The target is an Ltp family lipoprotein from the Terrabacteria group, possibly a single domain of it.

Target sequence: MANLPTEYKSALNKAYAYSEKMAMSKMGLYNQLTSEYGEKFSPEAAQYAIDNVKADWNSNTLIKARKYQDSMSMSPEAIRDQLTSEYGEKFTQEEADYAIQNLN

Starting antibody Fv, numbered sequentially along each chain: VH: QVQLVETGGGLVQPGGSLRLSCEASEITFSKYGMTWVRQAPGKGLEWVSLIGYDGKTHLSDSLKGRFTVSRDNSKNTMNLEMNSLRAGDTAVYYCARLGYGSKNGLDVWGQGTTVTVSS VL: AIQLTQSPSSLSASVGDRVTITCQATHDIGNYLNWYQQKPGKAPKLLIYDAIKLVTGVPSRFSGSGFGTTFTFTISSLQPEDIATYFCHQYYEAPSIFGPGTKVEIK

Structure prediction before any mutation:
Amino acid sequence: MANLPTEYKSALNKAYAYSEKMAMSKMGLYNQLTSEYGEKFSPEAAQYAIDNVKADWNSNTLIKARKYQDSMSMSPEAIRDQLTSEYGEKFTQEEADYAIQNLN
Amino acid sequence: QVQLVETGGGLVQPGGSLRLSCEASEITFSKYGMTWVRQAPGKGLEWVSLIGYDGKTHLSDSLKGRFTVSRDNSKNTMNLEMNSLRAGDTAVYYCARLGYGSKNGLDVWGQGTTVTVSS
Amino acid sequence: AIQLTQSPSSLSASVGDRVTITCQATHDIGNYLNWYQQKPGKAPKLLIYDAIKLVTGVPSRFSGSGFGTTFTFTISSLQPEDIATYFCHQYYEAPSIFGPGTKVEIK
């Protein structure tokens, strides 16, 4: 940690913020960190961040699923598609399975 | 390509009633939440209601008791029952679909139907 | 309830100019913010979803940025067909309200 480039530390801090407060997926974090319209971190810094962030991905997936249910009135089938979509949240199939199984 | 068509607009006197209908061209209508949004002449967009895939409804607080939203998935329609109409309800009424899969917004809109409330 | 403001309320710019519109939320809404274009006499059209994501088929001169309470919509090179009112819209919670709109005109 002491010799870690500042950009890497900053990317990791942002990864924690997004993963914990906004329930982002691992690959959704990568996109947010690297996007020209997001944080604009280098691919290397963003990769370091998603490899090192300690997040509860299943919990994040469930939080997102509940948000879609409550805010957009989506069916479980639609929520599964939104959670795993390359253009949506980019959660893994396993994470989506967990979320749907635990969704009321 | 999905299309939404609103019908039922017209001229009505204060205190009158109208029923608006939104018909969707796509057979997967039952998987989508649907929304009514209105726009008074020269004004911005005002959210009116949401109806979920399961028929659960949310209405703007100011319209509760006067407006009711419903859907009939067998006919691919959403309806807005408007009662006790007032001049302030004069607007273009749009129906719109909540996105599914890759979009988190109102991704398809109808062209709107005009409701005019005047003597 | 969450309120949205937009600035400016209107603007005039020349073809080719960069145009920037700001949307401000009263609460932290993460990335649950979309941008719509409404051309005169037409229904609104979704351009940008989840703050930064461009809808397929929308020209690349349109972009969005921001997270939390402050969001920016940009047209990198204004074209005549971009005359419209632009609305931000939050879907963090019901009622999912719209911003008041920003009217964009050509000088």

All structures and binding effects described here are computed predictions, not laboratory observations.

The starting design is the initial reference. The first variant, light-chain Tyr91Ile, replaces a CDR-L3 ring that rests against target Met72. The predicted effect is negative, and the antibody can no longer be placed reliably. A short, branched side chain may cover the methionine less well than a broad ring.

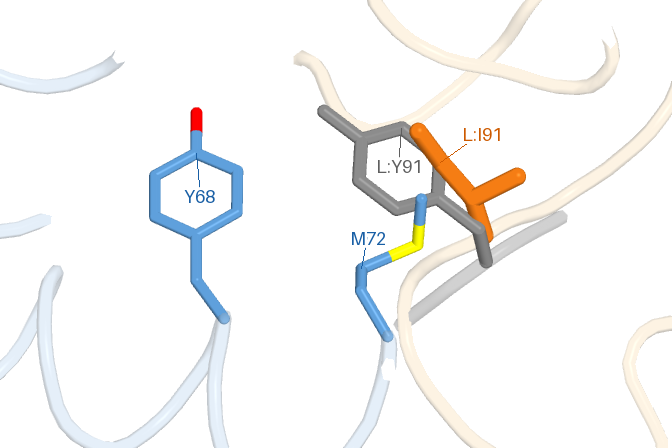
Light-chain Tyr91Ile beside target Tyr68 and Met72, with the old side chain in gray, the new in orange and target residues in blue. Here and below, any dashes link polar atoms that lie close in one sampled model; the text goes by what most predictions agree on, which may be fewer bonds.

The next variant combines heavy-chain Gly52Tyr + Gly101Gln with light-chain Asn31Asp + Tyr32Trp. Gly52 grazes target Ser73, the Gly101 backbone hydrogen-bonds to target Gln82, Asn31 brushes target Met24 and Lys64, and Tyr32 bonds to target Lys64 while lying against Lys67. The calculation disfavors the combination and finds no dependable pose. Added bulk may crowd the interface, although no single edit can be blamed.

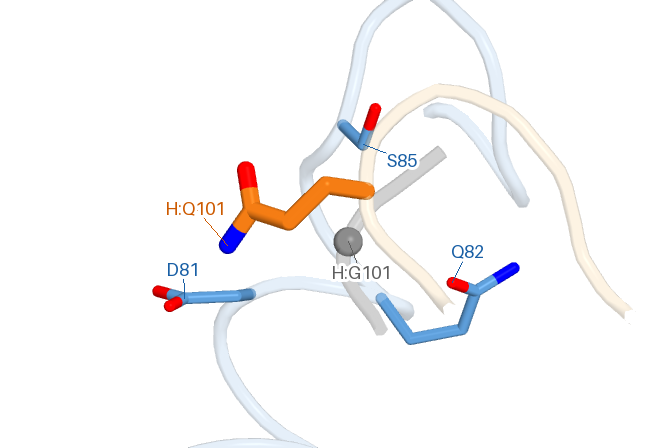
Heavy-chain Gly101Gln, superimposed on the reference pose, with target Asp81, Gln82 and Ser85.

Heavy-chain Lys31Tyr + Gly52Ser + His58Ser are paired with light-chain Lys53Asn. Lys31 has no lasting contact, Gly52 and His58 skim target Ser73, and Lys53 hydrogen-bonds to the backbone of target Gly88. The result is a predicted loss, with the binding mode uncertain. The shorter asparagine might fail to reach Gly88, but the other edits could equally be responsible.

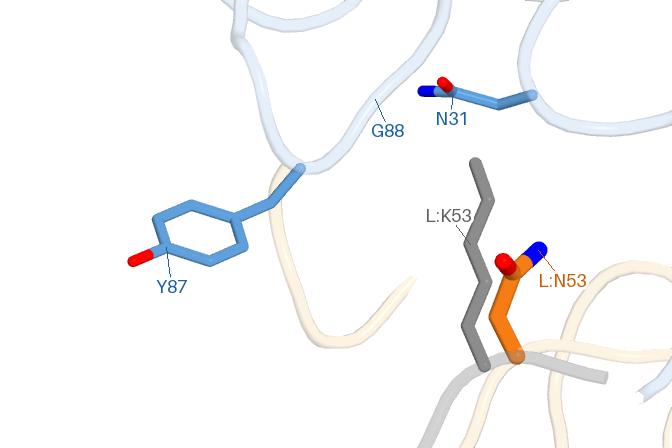
Light-chain Lys53Asn with target Asn31, Tyr87 and Gly88.

Heavy-chain Thr28Asp + Gly101Pro alters a CDR-H1 residue with no stable contact and the CDR-H3 glycine bonded to target Gln82. Predicted binding is essentially unchanged. Asp28 stays out of contact, while Pro101 preserves the backbone bond and leans on target Asp81, so the loop appears to tolerate a rigid residue.

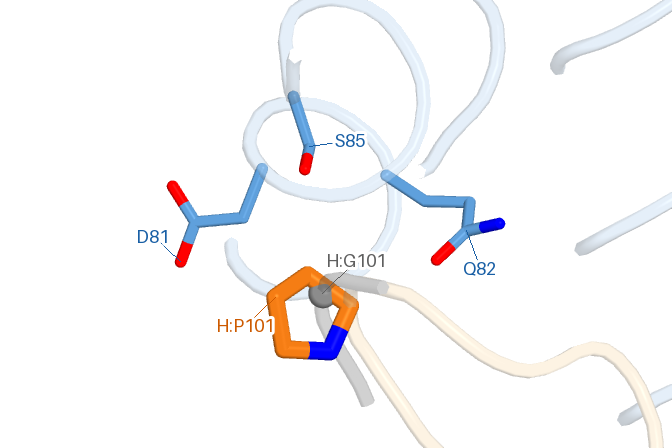
Heavy-chain Gly101Pro with target Asp81, Gln82 and Ser85.

Heavy-chain Tyr100Asn removes a CDR-H3 ring lying against target Ala78 and Asp81. The calculation is indifferent. Asn100 only brushes target Met74 and Gln82, but heavy-chain Lys31 picks up target Ser75 and Glu77, and heavy-chain Tyr32 reaches Ala78. CDR-H1 may thus compensate for the missing ring.

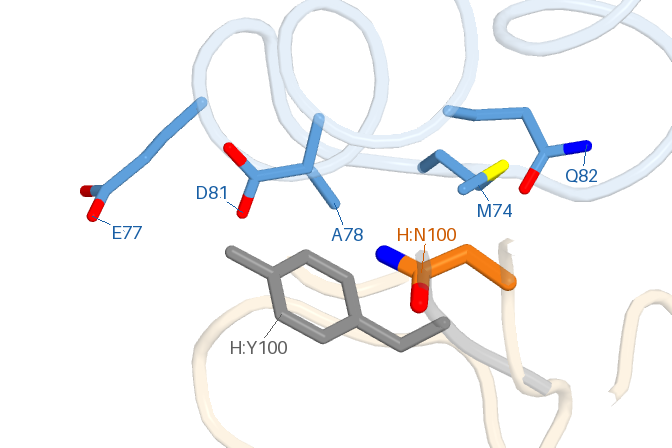
Heavy-chain Tyr100Asn with target Met74, Glu77, Ala78, Asp81 and Gln82.

In heavy-chain Leu50Ile + Ser102Ala, the original leucine lightly touches target Ser71 and Ser73, and the serine sits against target Tyr87. No clear gain or loss is predicted. Ile50 meets target Met72 and Ala102 retains Tyr87, suggesting that this contact needs no serine hydroxyl.

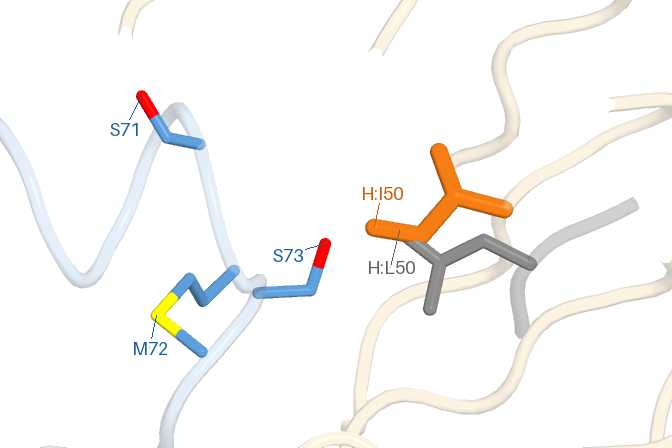
Heavy-chain Leu50Ile with target Ser71, Met72 and Ser73.

Light-chain Asn31Asp, now alone, changes the CDR-L1 residue at the fringe of target Met24 and Lys64. The predicted effect is neutral. Asp31 remains peripheral, also grazing target Met22, and forms no salt bridge with Lys64, which may be why its charge brings nothing.

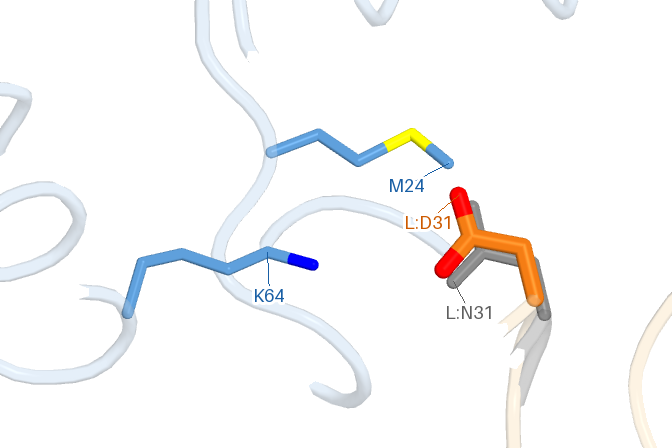
Light-chain Asn31Asp with target Met24 and Lys64.

Heavy-chain Ser102Thr accompanies light-chain Tyr92Asp. Ser102 contacts target Tyr87, while Tyr92 lies along target Lys67 and bonds through its backbone to Lys67 and Ser71. The variant is computed to be level with the reference. Asp92 keeps those bonds and forms a salt bridge with Lys67, whereas Thr102 only skims target Gln82, Ser85 and Tyr87. The edits may offset each other, or both may matter little.

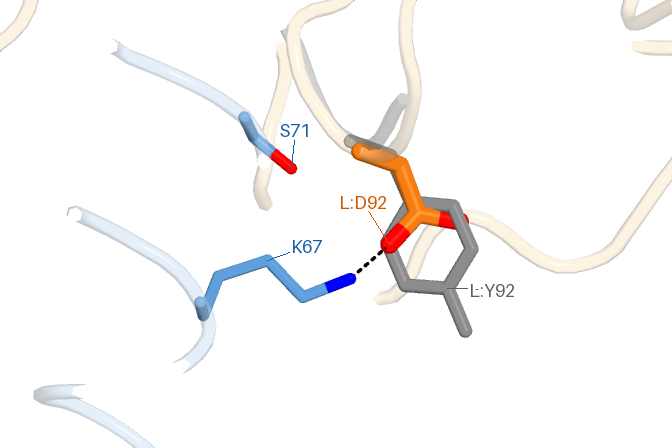
Light-chain Tyr92Asp with target Lys67 and Ser71.

Heavy-chain Gly101Tyr with light-chain Tyr32Phe revisits the residues that hydrogen-bond to target Gln82 and Lys64, respectively. A predicted loss follows, and the pose becomes unreliable. Phenylalanine lacks the hydroxyl for the Lys64 bond, and tyrosine may be too bulky at 101, but the two explanations cannot be separated.

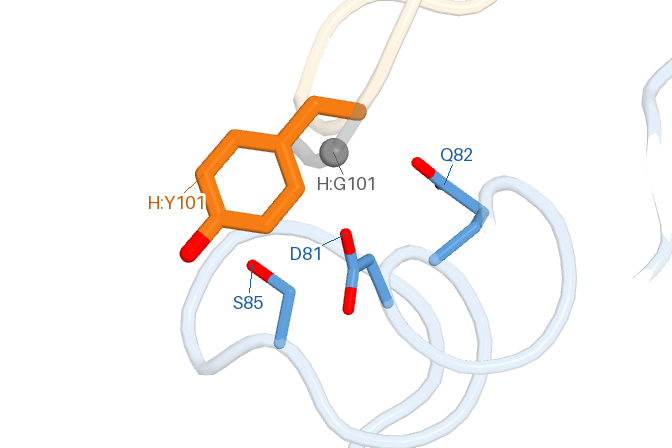
Heavy-chain Gly101Tyr with target Asp81, Gln82 and Ser85.

Heavy-chain Asn104Asp changes a CDR-H3 residue in marginal contact with target Tyr68, Met72 and Gln82. It is disfavored by the calculation, which yields no trustworthy placement. Since the shape hardly changes, the likely problem is a negative charge close to nonpolar groups and target Glu89.

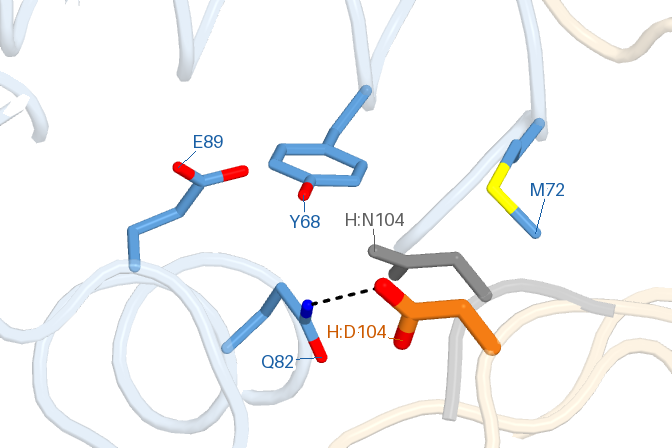
Heavy-chain Asn104Asp with target Tyr68, Met72, Gln82 and Glu89.

Of the positions in heavy-chain Thr28Asp + Leu98Ile + Lys103Glu + Leu106Gly, only Leu98 steadily touches the target, at Met72. The predicted effect is positive, and this variant becomes the reference. Ile98 keeps Met72 and the other new residues make no lasting contact, but the pose shifts. Heavy-chain Lys31 now hydrogen-bonds to target Ser75, and heavy-chain Tyr32 meets target Ala78. Heavy-chain Tyr100 leaves Ala78, heavy-chain Ser102 leaves target Tyr87, and light-chain Tyr32 loses its bond to target Lys64. A reshaped CDR-H3 may let CDR-H1 settle closer, though no individual edit can be credited.

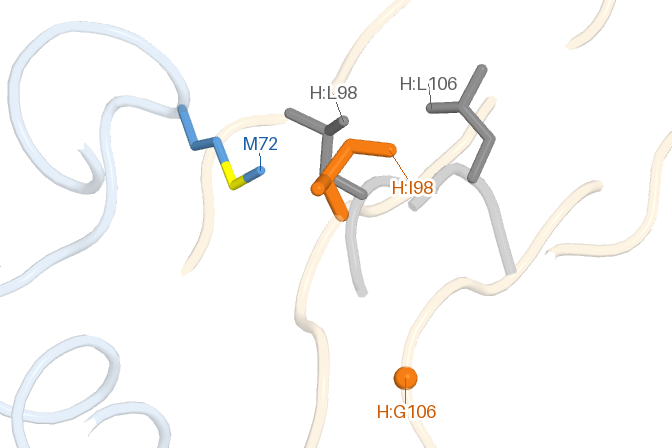
Heavy-chain Leu98Ile + Leu106Gly with target Met72.

Light-chain Tyr92Phe removes the hydroxyl from a residue whose backbone bonds to target Lys67 and Ser71. The calculation shows no real preference. Phe92 retains only the Lys67 bond, and heavy-chain contacts with target Met72, Gln82 and Ser85 lapse. As with aspartate earlier, position 92 seems to act mainly through its backbone.

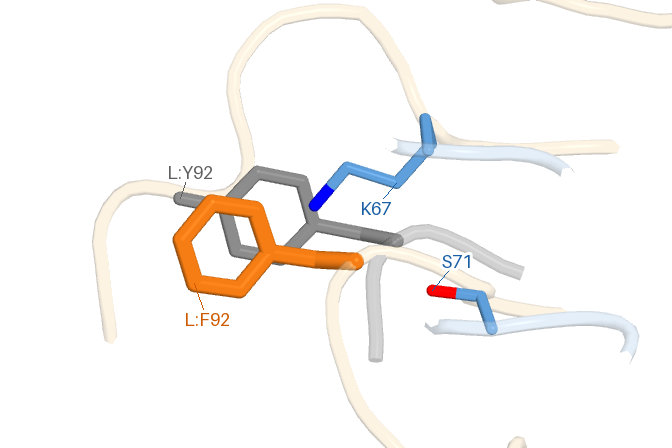
Light-chain Tyr92Phe with target Lys67 and Ser71.

Heavy-chain Tyr53Trp + His58Tyr lies in CDR-H2. Tyr53 shares a main-chain hydrogen bond with target Ser73 and covers Met74, Ser75 and Pro76, while His58 grazes Ser73. The pair brings a predicted gain and is carried into the reference. Both positions keep their partners, although the heavy chain loses contacts from Leu50, Ile98 and Gly101. The larger indole may cover the target loop more fully, but the contacts alone do not explain the gain.

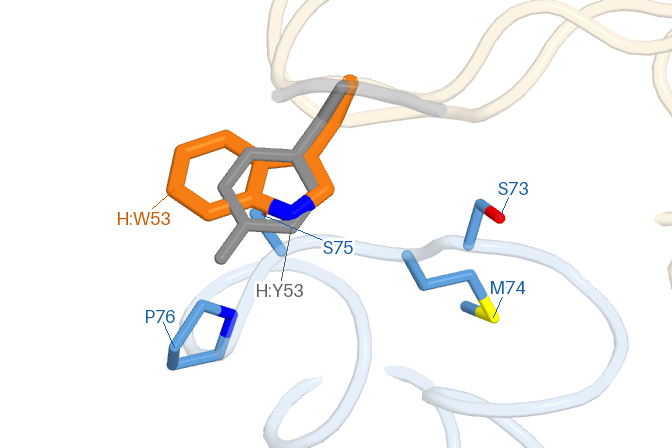
Heavy-chain Tyr53Trp with target Ser73, Met74, Ser75 and Pro76.

Heavy-chain Tyr100Gly is combined with light-chain Leu33Ala. Tyr100 now rests on target Tyr68 and Met72 and hydrogen-bonds to Tyr68 and Gln82, whereas Leu33 has no regular target partner. Predicted binding stays about level. Gly100 makes just a backbone bond to Tyr68, and Ala33 remains out of contact. Why the ring is so little missed is unclear, though asparagine was also tolerated here.

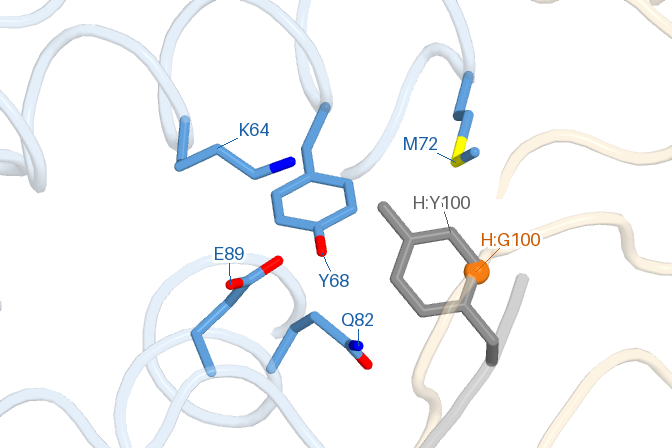
Heavy-chain Tyr100Gly with target Lys64, Tyr68, Met72, Gln82 and Glu89.

Heavy-chain Gly101Pro returns on its own, at a glycine that now shares a main-chain bond with target Gly88. It is strongly favored by the calculation and joins the reference. Pro101 bonds through its backbone to target Gln82 and nestles against Tyr87. Light-chain Ile52 and Phe67 gain target Met24 and Met22, respectively, although light-chain Lys53 approaches the like-charged target Lys64 and light-chain Tyr92 releases target Ser71. Proline plausibly stiffens the loop in a shape that suits the shifted pose, which would explain why it brought no predicted benefit in the earlier background.

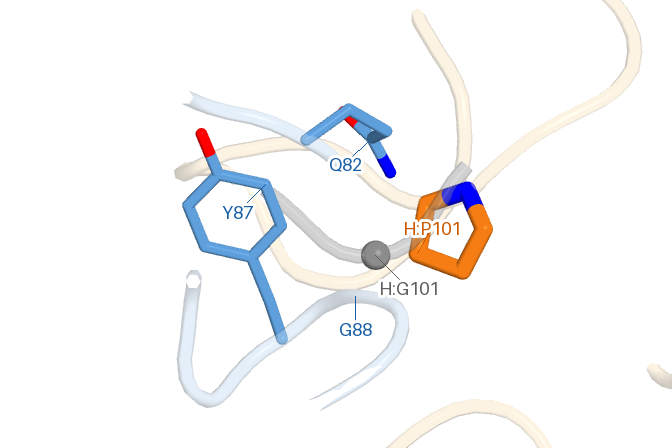
Heavy-chain Gly101Pro with target Gln82, Tyr87 and Gly88.

Heavy-chain Pro101Tyr is tested with light-chain Asn31Val + Asp50Lys + Ile52Val. Pro101 engages target Gln82 and Tyr87, Asn31 touches target Met22, and Asp50 forms a salt bridge with target Lys64 while lying near Glu89. Ile52 sits among target Tyr18, Met22, Met24 and Gln32. The predicted loss is large. The pose moves, Lys50 bonds to the target Gly88 backbone instead, Val52 shifts to target Tyr37, and Val31 scarcely reaches target Gln32. Tyr101 keeps the proline's partners, but CDR-H1 loses contacts with target Met74, Ser75 and Ala78. Charge reversal, reduced hydrophobic cover and a looser CDR-H3 could all contribute.

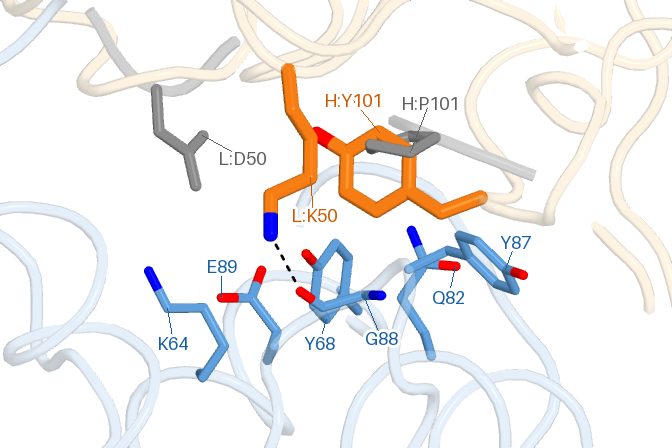
Heavy-chain Pro101Tyr and light-chain Asp50Lys with target Lys64, Tyr68, Gln82, Tyr87, Gly88 and Glu89.

Heavy-chain Trp53Tyr comes with light-chain Asn31Asp + Ile52Phe + Tyr91Asn. Trp53 spans target Ser73 to Pro76, Asn31 and Ile52 occupy the patch around target Met22, and Tyr91 rests on target Lys67 and Met72 with a backbone bond to Ser71. The predicted effect is negative. Only position 91 changes its contacts appreciably, with asparagine merely brushing those partners. Light-chain contacts from Lys53, Leu54 and Tyr92 also lapse, while light-chain Asp50 gains a salt bridge to Lys67. Losing the ring at 91 is a plausible cause, consistent with Tyr91Ile, but the smaller ring at heavy-chain 53 may also count.

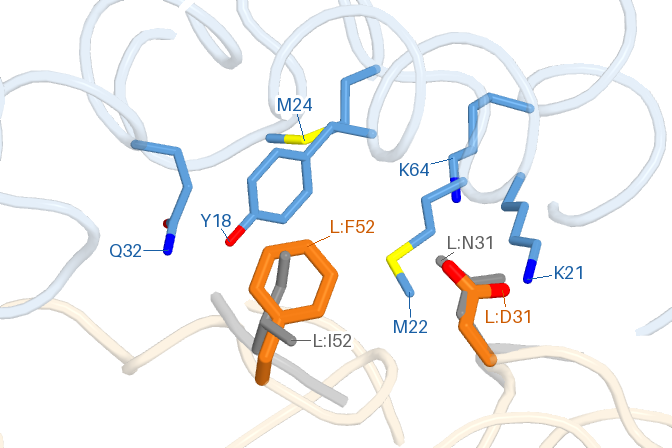
Light-chain Asn31Asp + Ile52Phe with target Tyr18, Lys21, Met22, Met24, Gln32 and Lys64.

Heavy-chain Tyr58His restores the original residue where tyrosine only skims target Ser73. The predicted difference is negligible, and the reference stands. His58 makes no lasting contact, and heavy-chain Pro101 loses its contact with target Tyr87. The indifference at 58 suggests that Trp53 supplied the earlier CDR-H2 gain.

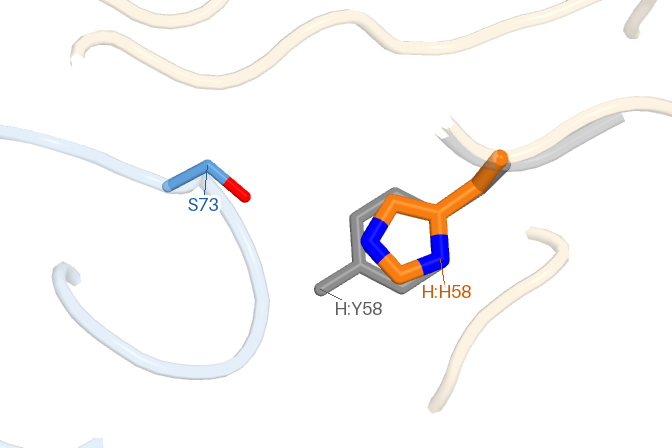
Heavy-chain Tyr58His with target Ser73.

The best design carries heavy-chain Thr28Asp + Tyr53Trp + His58Tyr + Leu98Ile + Gly101Pro + Lys103Glu + Leu106Gly and the original light chain. It shows a large predicted gain over the start, with a confidently modelled interface.

Final sequence: VH: QVQLVETGGGLVQPGGSLRLSCEASEIDFSKYGMTWVRQAPGKGLEWVSLIGWDGKTYLSDSLKGRFTVSRDNSKNTMNLEMNSLRAGDTAVYYCARIGYPSENGGDVWGQGTTVTVSS VL: AIQLTQSPSSLSASVGDRVTITCQATHDIGNYLNWYQQKPGKAPKLLIYDAIKLVTGVPSRFSGSGFGTTFTFTISSLQPEDIATYFCHQYYEAPSIFGPGTKVEIK

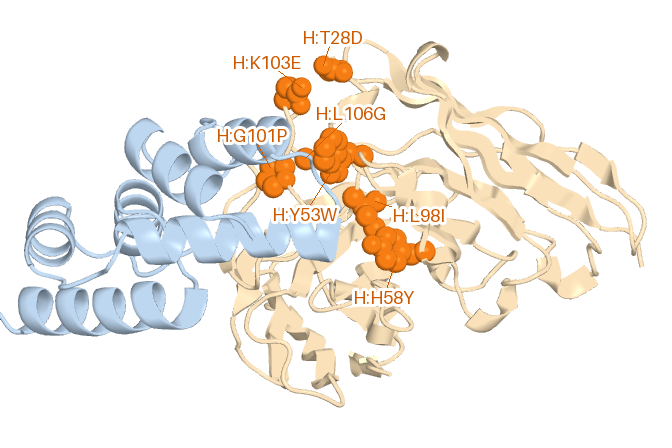
The final complex, with the target in pale blue, the binder in pale orange and side chains that differ from the start as orange spheres.

Against this target, the predictions favor a heavy chain that hydrogen-bonds to the backbone of the target's Ser73 to Ser75 loop and covers it with a large aromatic residue at 53, probably best as tryptophan. In the final model, heavy-chain Lys31 also pairs with target Glu77 and Asp81. Proline at heavy-chain 101, against target Gln82 and Tyr87, is the clearest single predicted benefit, but appears only once the other heavy-chain edits are present.

On the light chain, the predictions favor keeping Tyr91 over target Met72. With less certainty, they support Tyr32 along target Lys67, hydrophobic Ile52 by target Met22 and Met24, acidic Asp50 facing target Lys64, and basic Lys53 facing target Glu89. Heavy-chain 58, 100 and 102 and light-chain 92 tolerate the replacements tried. The calculations argue against aspartate at heavy-chain 104 and smaller nonaromatic residues at light-chain 91. Bulky residues at heavy-chain 101 and lysine at light-chain 50 also warrant caution, although they were disfavored only in combination with other edits.